# Side-chain swaps in an antibody Fv against a PemK/MazF family toxin

Target, a type II toxin-antitoxin system PemK/MazF family toxin from Actinomycetota: MWGCAVPGAGPHPVVILTVNRIAEPLSAVTVVLVTGSKGPAATHVRIGPEAGVTKYPESYVNCTDLHTVDKPRLRRRLGRLAPAEMRKVESNLRGVLGL

Starting Fv: VH: EVQLVQSGAEVKKPGSSVKVSCKASGYTFTDDAMHWVRQAPGQGLEWIGYIDLYEDIIKYAQKFQGRVTLTSDKSTSTAYMELSSLRSEDTAVYYCARSLPVNPSMDVWGQGTTVTVSS VL: DIQMTQSPSSLSASVGDRVTITCRASEHVSYILSWYQQKPGKVPKLLIYNADFLEEGVPSRFSGSGSGTDFTLTISSLQPEDVATYYCQHIKKTPLTFGQGTRLEIK

Modelled complex:
Amino acid sequence: MWGCAVPGAGPHPVVILTVNRIAEPLSAVTVVLVTGSKGPAATHVRIGPEAGVTKYPESYVNCTDLHTVDKPRLRRRLGRLAPAEMRKVESNLRGVLGL
Amino acid sequence: EVQLVQSGAEVKKPGSSVKVSCKASGYTFTDDAMHWVRQAPGQGLEWIGYIDLYEDIIKYAQKFQGRVTLTSDKSTSTAYMELSSLRSEDTAVYYCARSLPVNPSMDVWGQGTTVTVSS
Amino acid sequence: DIQMTQSPSSLSASVGDRVTITCRASEHVSYILSWYQQKPGKVPKLLIYNADFLEEGVPSRFSGSGSGTDFTLTISSLQPEDVATYYCQHIKKTPLTFGQGTRLEIK
């Protein structure tokens, strides 16, 4: 979980989707945005406080909201998702992307 | 290099106002929040308030509500804190400090501005 | 408002000692708490954020732990340059209150 200056969307918490070994040599990574707004369980994953997001009373990974961002836009690591939360994000992304 | 440069020391009389400036450089001013924190001589840190410069949201600690005004000039990347109805207990060093709006840990601090309130 | 209480208020230790400073919140703040160091005559410096994340450039002898209401800053082997006052701050909701500080000195 990172604080990110997302082009066109502004400051958001994000989850990096690009795996570390692929991301390391690249100048940019793919991220999914975090929001304070509820949404359908098929696209929105509720995340706990260990993710480190303080802006919202409740936080959700919005699996419909993907961006490619340059690495310097990743300003600060905030926390991490629990393995169960990350599995839900992966499952929702497969559904959203038709994989 | 990220920097916050504050205005110079002020000596004020009780009942007057002070306006402290904080000029930001080396980053995008409107991506972040600006906090104000004070420290009376020999005392701890006291949070005054912040301005979220992306959303234009301002919050104050209740103790300062009604006496403090936080403003900014985005064209000059400068934040301001104005404190009115000054009293001797307002004598302190006043800091500006930035954070991400999504996590308000203050990672860059200005050099501080000494405000002395005396008759 | 959430009050933050630090313990001890001051402490004296020898170079090489393990030092522990605690911080207690009056309400559950999850783990969203920061630690700052202020050396004599200097501005505060962020050490640790979100309870246990080390700020870039901070020596690895500093660590943080805790969640909920009870938090700890640890210096694994005290160095002479660690003479400072240490402040915790919750960052859960405004006002973002600081603890009263812990003054650390070398014996």

Binder residues are marked HC (heavy chain) or LC (light chain), unmarked residues belong to the target, and numbering is sequential along each chain. Every structure and effect on binding is computed, not measured.

The site includes a basic strand, Arg75 to Gly79, where HC Asp32, HC Asp107 and LC Glu55 form salt bridges. HC loops cover Gly10 to Pro13, LC CDR1 meets Glu50 and Thr54, and HC Glu55 pairs with Lys55. Each trial modifies the incumbent, the best design so far.

## Trial 1

Introduced into the starting design, LC Ser30 to Gly produces a predicted loss in binding. The serine only grazes Pro49, and the variant cannot be placed reliably, so contacts do not explain the loss.

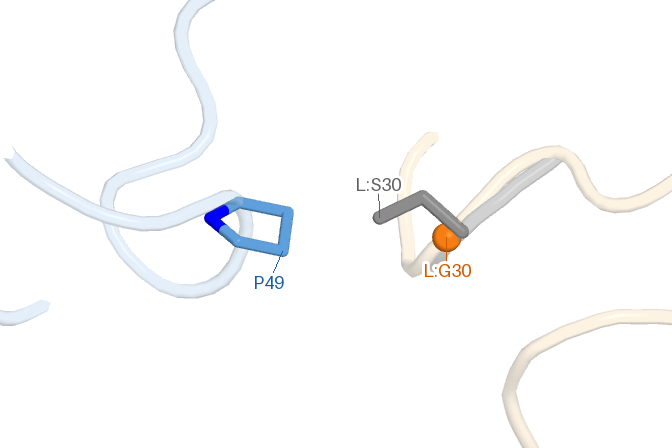
LC Ser30 to Gly near Pro49, with the old side chain gray, the new orange and the target blue. Each close-up shows one of several predicted models, with close polar atoms joined by dashes; some don't hold up in repeat predictions, and the text doesn't count them.

## Trial 2

HC Val102 to Asn with LC Tyr49 to Gln is predicted to make the binder stick less tightly. The valine lies against His12 and Pro13, while the tyrosine covers Arg76 and Arg77. The variant's placement is uncertain, but either polar replacement could sacrifice packing.

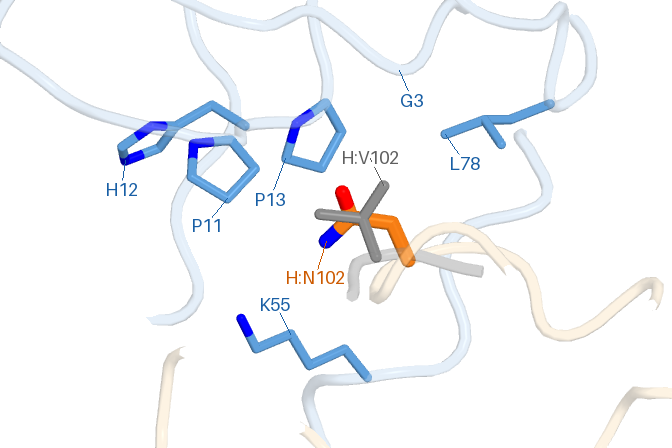
HC Val102 to Asn beside Pro11, His12 and Pro13.

## Trial 3

With LC Phe53 to Leu, the modelled hold is essentially unchanged, and the swap is not kept. Leucine retains Arg77 and Leu78 but loses Gly79, while LC Asn50 gains a hydrogen bond to the Gly52 backbone. The ring appears dispensable.

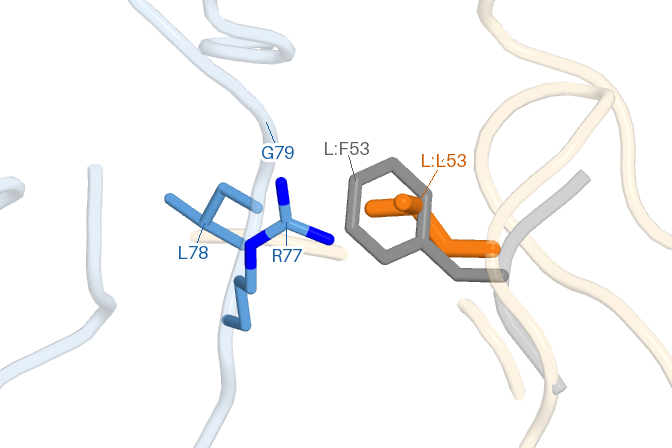
LC Phe53 to Leu beside Arg77, Leu78 and Gly79.

## Trial 4

The LC Ile32 to Ala variant is modelled as a stronger binder and becomes the incumbent. Packing against Thr54 dwindles to a light touch, and LC Asn50 gains a hydrogen bond to the Gly52 backbone. That bond brings no net gain in trial 3, so relief of crowding may matter more.

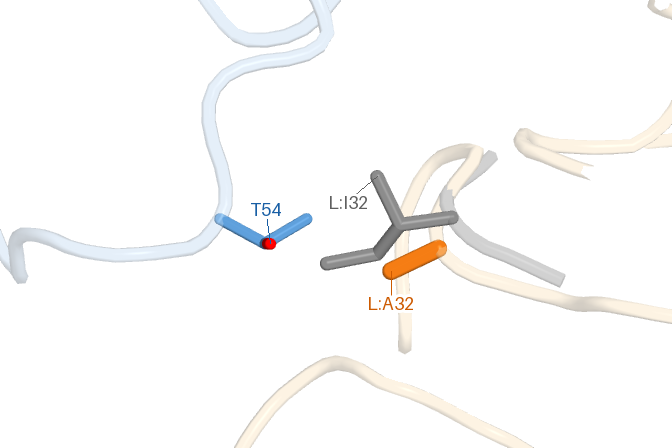
LC Ile32 to Ala beside Thr54.

## Trial 5

HC Ser105 to Ala with LC Ala51 to Thr leaves the computed stability of the complex about the same. Neither position touches the target consistently, before or after, and neither swap is kept.

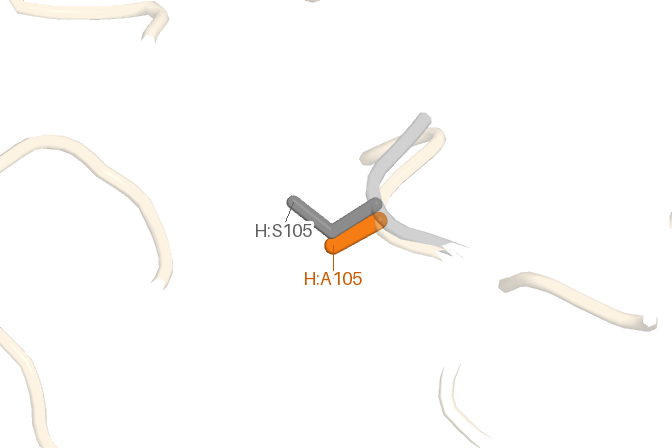
HC Ser105 to Ala, with no target residue near enough to draw.

## Trial 6

Modelling suggests that, with HC Asp52 to Tyr, the binder loses much of its affinity. The aspartate sits at the edge of Lys55, and the variant has no dependable placement. A bulky neutral ring may crowd this spot or remove a useful charge attraction.

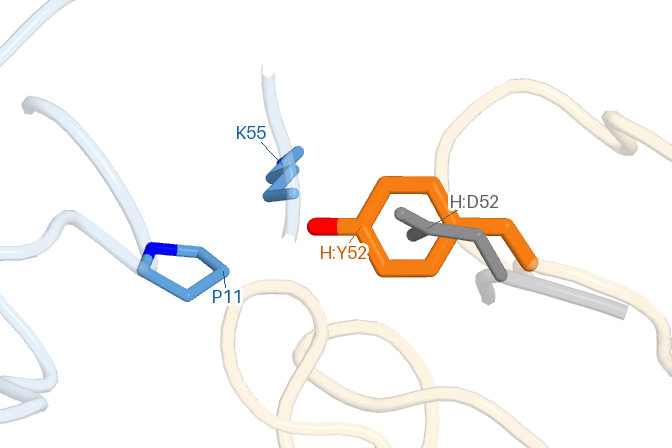
HC Asp52 to Tyr, overlaid on the earlier design's pose, near Pro11 and Lys55.

## Trial 7

Introduced together, LC Tyr31 to Lys and LC Lys92 to Arg produce a predicted gain in binding, and both are kept. LC Lys31 forms a salt bridge with helical Glu50, where tyrosine offers packing and a hydrogen bond. LC Arg92 brushes Tyr56 and Pro57 as well as Thr54. Charge pairing plausibly helps, but neither swap is isolated.

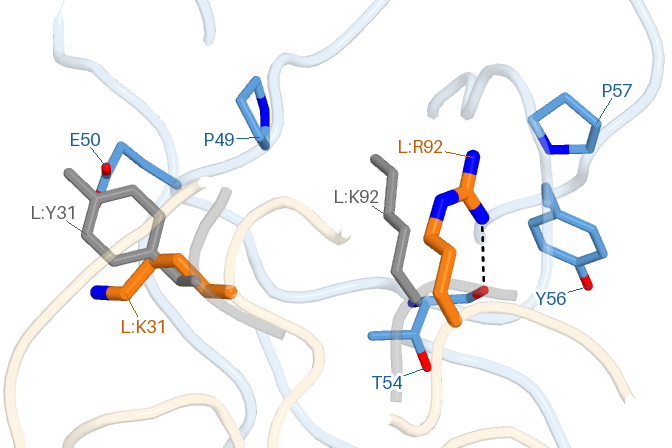
LC Tyr31 to Lys and LC Lys92 to Arg near Glu50, Thr54, Tyr56 and Pro57.

## Trial 8

Put simply, HC Tyr54 to Gly is expected to make the binder stick less tightly. Tyrosine lies across Ala9, Gly10 and Pro11 and hydrogen-bonds to the Gly10 backbone. Glycine keeps none of this, suggesting that these small residues need a broad partner.

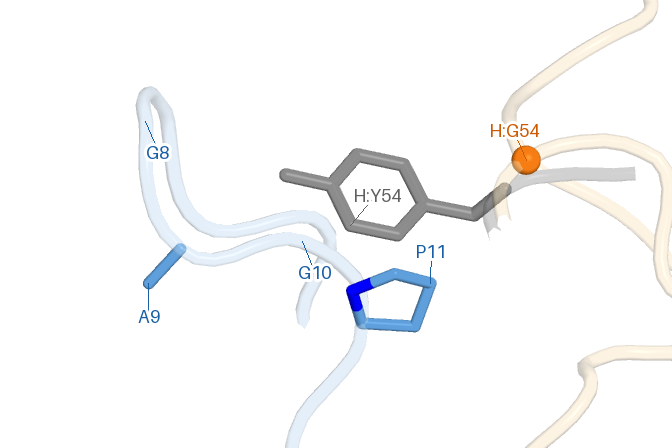
HC Tyr54 to Gly beside Ala9, Gly10 and Pro11.

## Trial 9

With LC Tyr49 to Ser and LC Phe53 to Tyr, the predicted hold loosens sharply. In the incumbent, both rings line the basic strand, and LC Tyr49 hydrogen-bonds to the Arg77 backbone. No trustworthy pose emerges. Serine is probably too short to substitute, though either swap could contribute.

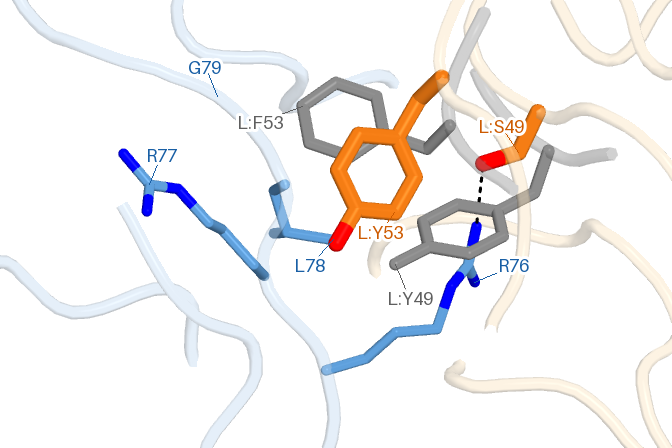
LC Tyr49 to Ser and LC Phe53 to Tyr along Arg76 to Gly79.

## Trial 10

The HC Leu100 to Glu variant, modelled on the target, seems no different as a binder and is not kept. Glutamate still rests against Arg75 and trades packing on Arg76 for a salt bridge, while LC Arg92 gains hydrogen bonds to the Tyr56 and Pro57 backbone. The cost of burying a charge may offset these gains.

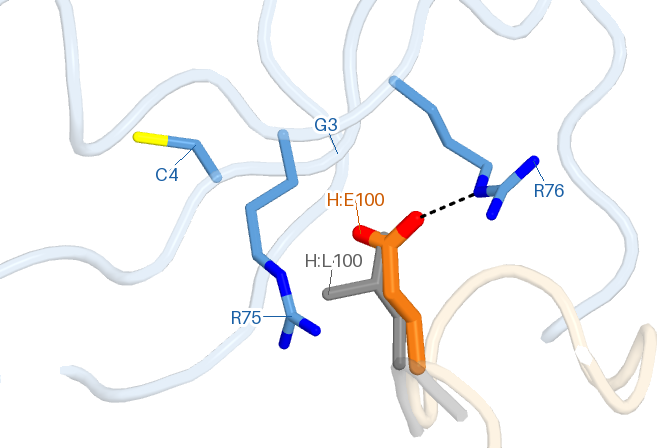
HC Leu100 to Glu beside Arg75 and Arg76.

## Trial 11

HC Leu100 to Glu with LC Tyr49 to Ile greatly destabilizes the modelled complex, leaving no reliable pose. Because the glutamate alone is neutral, the loss points to LC Tyr49. Branched isoleucine presumably fits Arg76 poorly, and it has no hydroxyl to offer the Arg77 backbone.

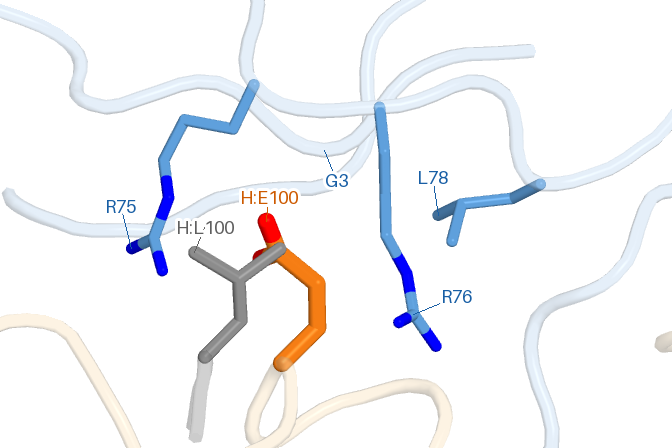
HC Leu100 to Glu near Arg75, Arg76 and Leu78.

## Trial 12

Modelling suggests that, with HC Tyr54 to Gln and LC Ala32 to Tyr, the binder loses affinity. Glutamine holds Pro11 but releases Ala9 and Gly10. The new tyrosine reaches beyond Thr54 to Pro49, Gly52 and Val53. Elsewhere, HC Asp52 gains a salt bridge with Lys55, but HC Pro101 leaves Pro11 and HC Val102 leaves His12. The new contacts apparently fail to repay those displaced.

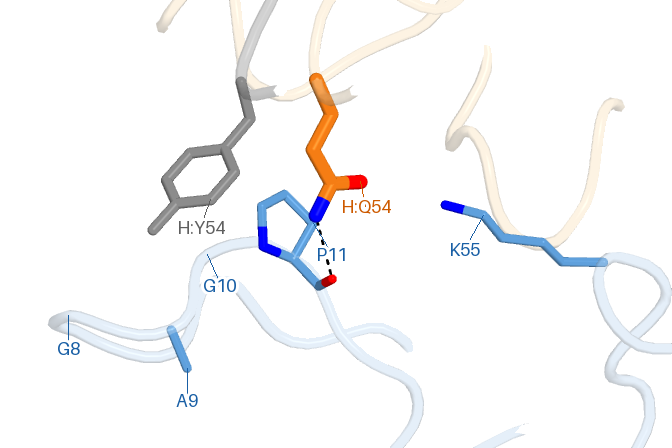
HC Tyr54 to Gln near Ala9, Gly10 and Pro11.

## Trial 13

Introduced into the incumbent, HC Pro104 to Leu produces a predicted gain in binding and is kept. Proline only skims Thr54, leucine makes no lasting contact, and HC Tyr54 loses Ala9. The contacts do not explain the gain, though removing proline may relax the loop.

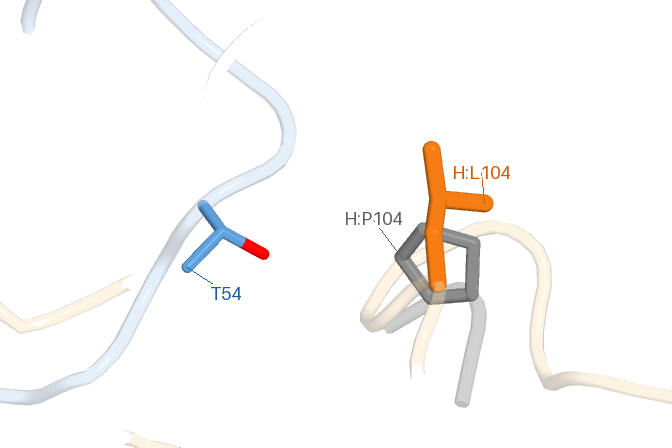
HC Pro104 to Leu near Thr54.

## Trial 14

HC Arg98 to Met with LC Phe53 to Val is predicted to make the binder stick far less tightly. Methionine removes a positive charge near Arg75, and HC CDR3 gains contacts with Arg76. Valine, however, scarcely reaches Arg77 and Leu78 and misses Gly79. Lost packing may dominate, or HC Arg98 may support its loop.

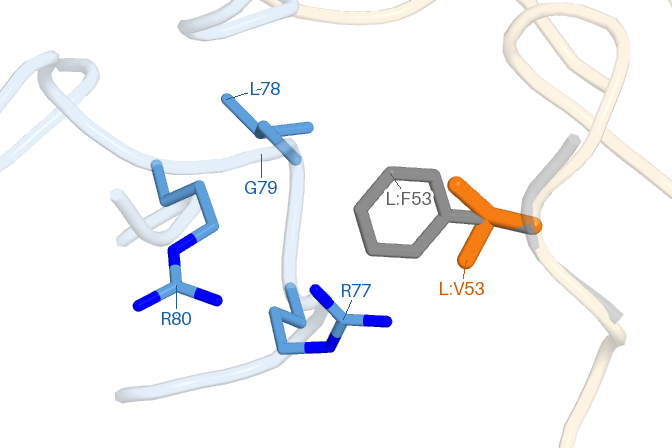
LC Phe53 to Val beside Arg77, Leu78 and Gly79.

## Trial 15

With LC Ser30 to Gly and LC Phe53 to Leu, the computed hold tightens, and both are kept. Glycine still grazes Pro49, and leucine keeps Arg77 and Leu78 but not Gly79. LC Arg92 gains hydrogen bonds to the Tyr56 and Pro57 backbone, while HC Tyr54 loses its bond to Gly10. Neither swap alone helps the starting design, so the benefit seems to depend on their pairing or on intervening changes.

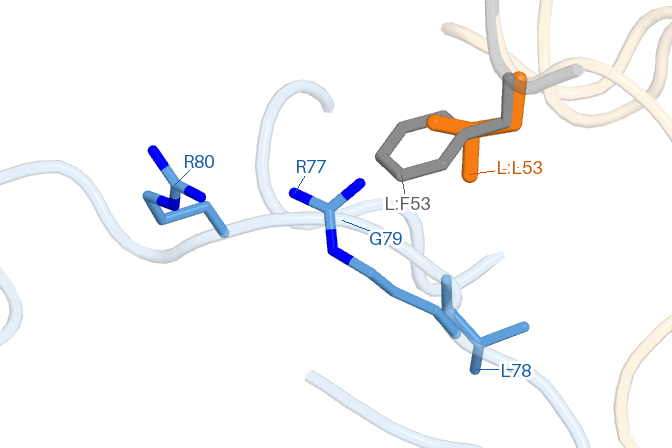
LC Phe53 to Leu along Arg77 to Arg80.

## Trial 16

The variant with HC Val102 to Met and LC Ile91 to Val is modelled as a weaker binder. Methionine adds Gly3, Pro13 and Lys55 but gives up His12, while LC position 91 stays at the fringe of Thr54. LC Arg92 loses its hydrogen bonds, perhaps because the longer methionine shifts the fit.

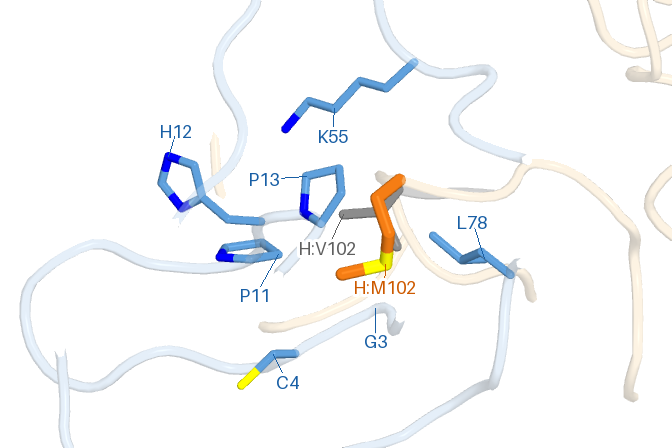
HC Val102 to Met among Gly3, Pro11, His12, Pro13 and Lys55.

## Trial 17

HC Tyr54 to Asp with LC Leu53 to Arg strongly destabilizes the predicted complex. Aspartate keeps Pro11 but loses Gly10. Arginine loses Leu78 and brings a positive charge next to Arg77. Repulsion and reduced packing may both contribute.

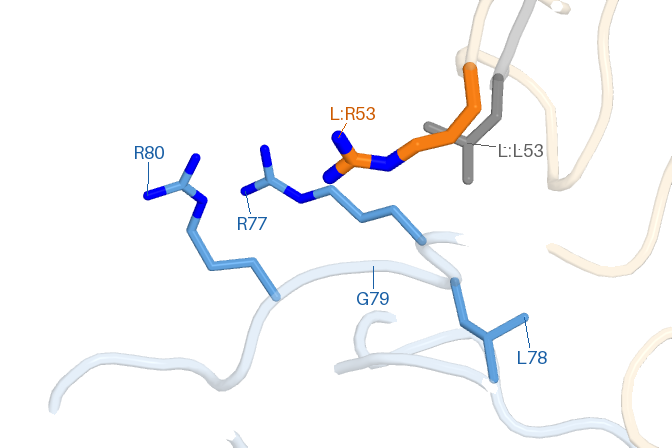
LC Leu53 to Arg beside Arg77 and Leu78.

## Trial 18

Modelling suggests that, with HC Pro101 to Tyr and LC Arg92 to Ile, the binder loses affinity. Tyrosine keeps Pro11 and adds Lys55, which also gains a salt bridge from HC Asp52. The isoleucine side chain cannot hydrogen-bond to the Tyr56 and Pro57 backbone, a loss that may outweigh these additions.

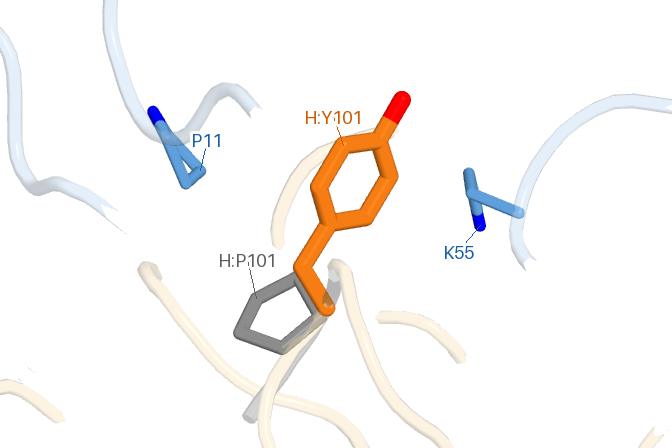
HC Pro101 to Tyr beside Pro11 and Lys55.

## Final design

The best design carries HC Pro104 to Leu and, on the LC, Ser30 to Gly, Tyr31 to Lys, Ile32 to Ala, Phe53 to Leu and Lys92 to Arg. It is predicted to bind far better than the start, with a confidently modelled interface.

Final Fv: VH: EVQLVQSGAEVKKPGSSVKVSCKASGYTFTDDAMHWVRQAPGQGLEWIGYIDLYEDIIKYAQKFQGRVTLTSDKSTSTAYMELSSLRSEDTAVYYCARSLPVNLSMDVWGQGTTVTVSS VL: DIQMTQSPSSLSASVGDRVTITCRASEHVGKALSWYQQKPGKVPKLLIYNADLLEEGVPSRFSGSGSGTDFTLTISSLQPEDVATYYCQHIRKTPLTFGQGTRLEIK

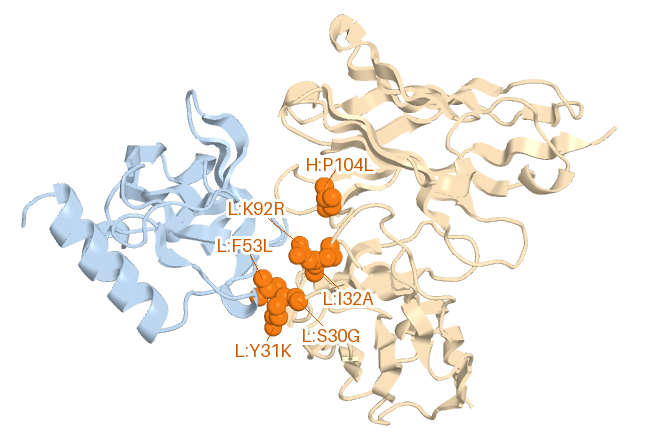
The final complex, with the target pale blue, the binder pale orange and changed side chains as orange spheres.

## What the target wants from a binder

Along Arg75 to Leu78, the predictions favor acidic partners combined with packing. HC Asp32, HC Asp107 and LC Glu55 supply salt bridges, although none is varied. The framework residue LC Tyr49 appears especially important, LC position 53 suits leucine or phenylalanine, and HC position 100 accepts leucine or glutamate.

Around Pro11, they favor tyrosine at HC position 54 and, on evidence from paired swaps only, compact HC Pro101 and HC Val102. From Glu50 to Pro57, the favored set is LC Lys31 for charge pairing, small LC Ala32 against Thr54, LC Arg92 for hydrogen bonds to the backbone, and acidic HC Asp52 and HC Glu55 near Lys55.

The predictions disfavor replacing LC Tyr49 or HC Tyr54 and placing tyrosine at HC position 52. Valine and arginine at LC position 53 each accompany large predicted losses. Larger side chains that simply touch more of the target offer no dependable gain.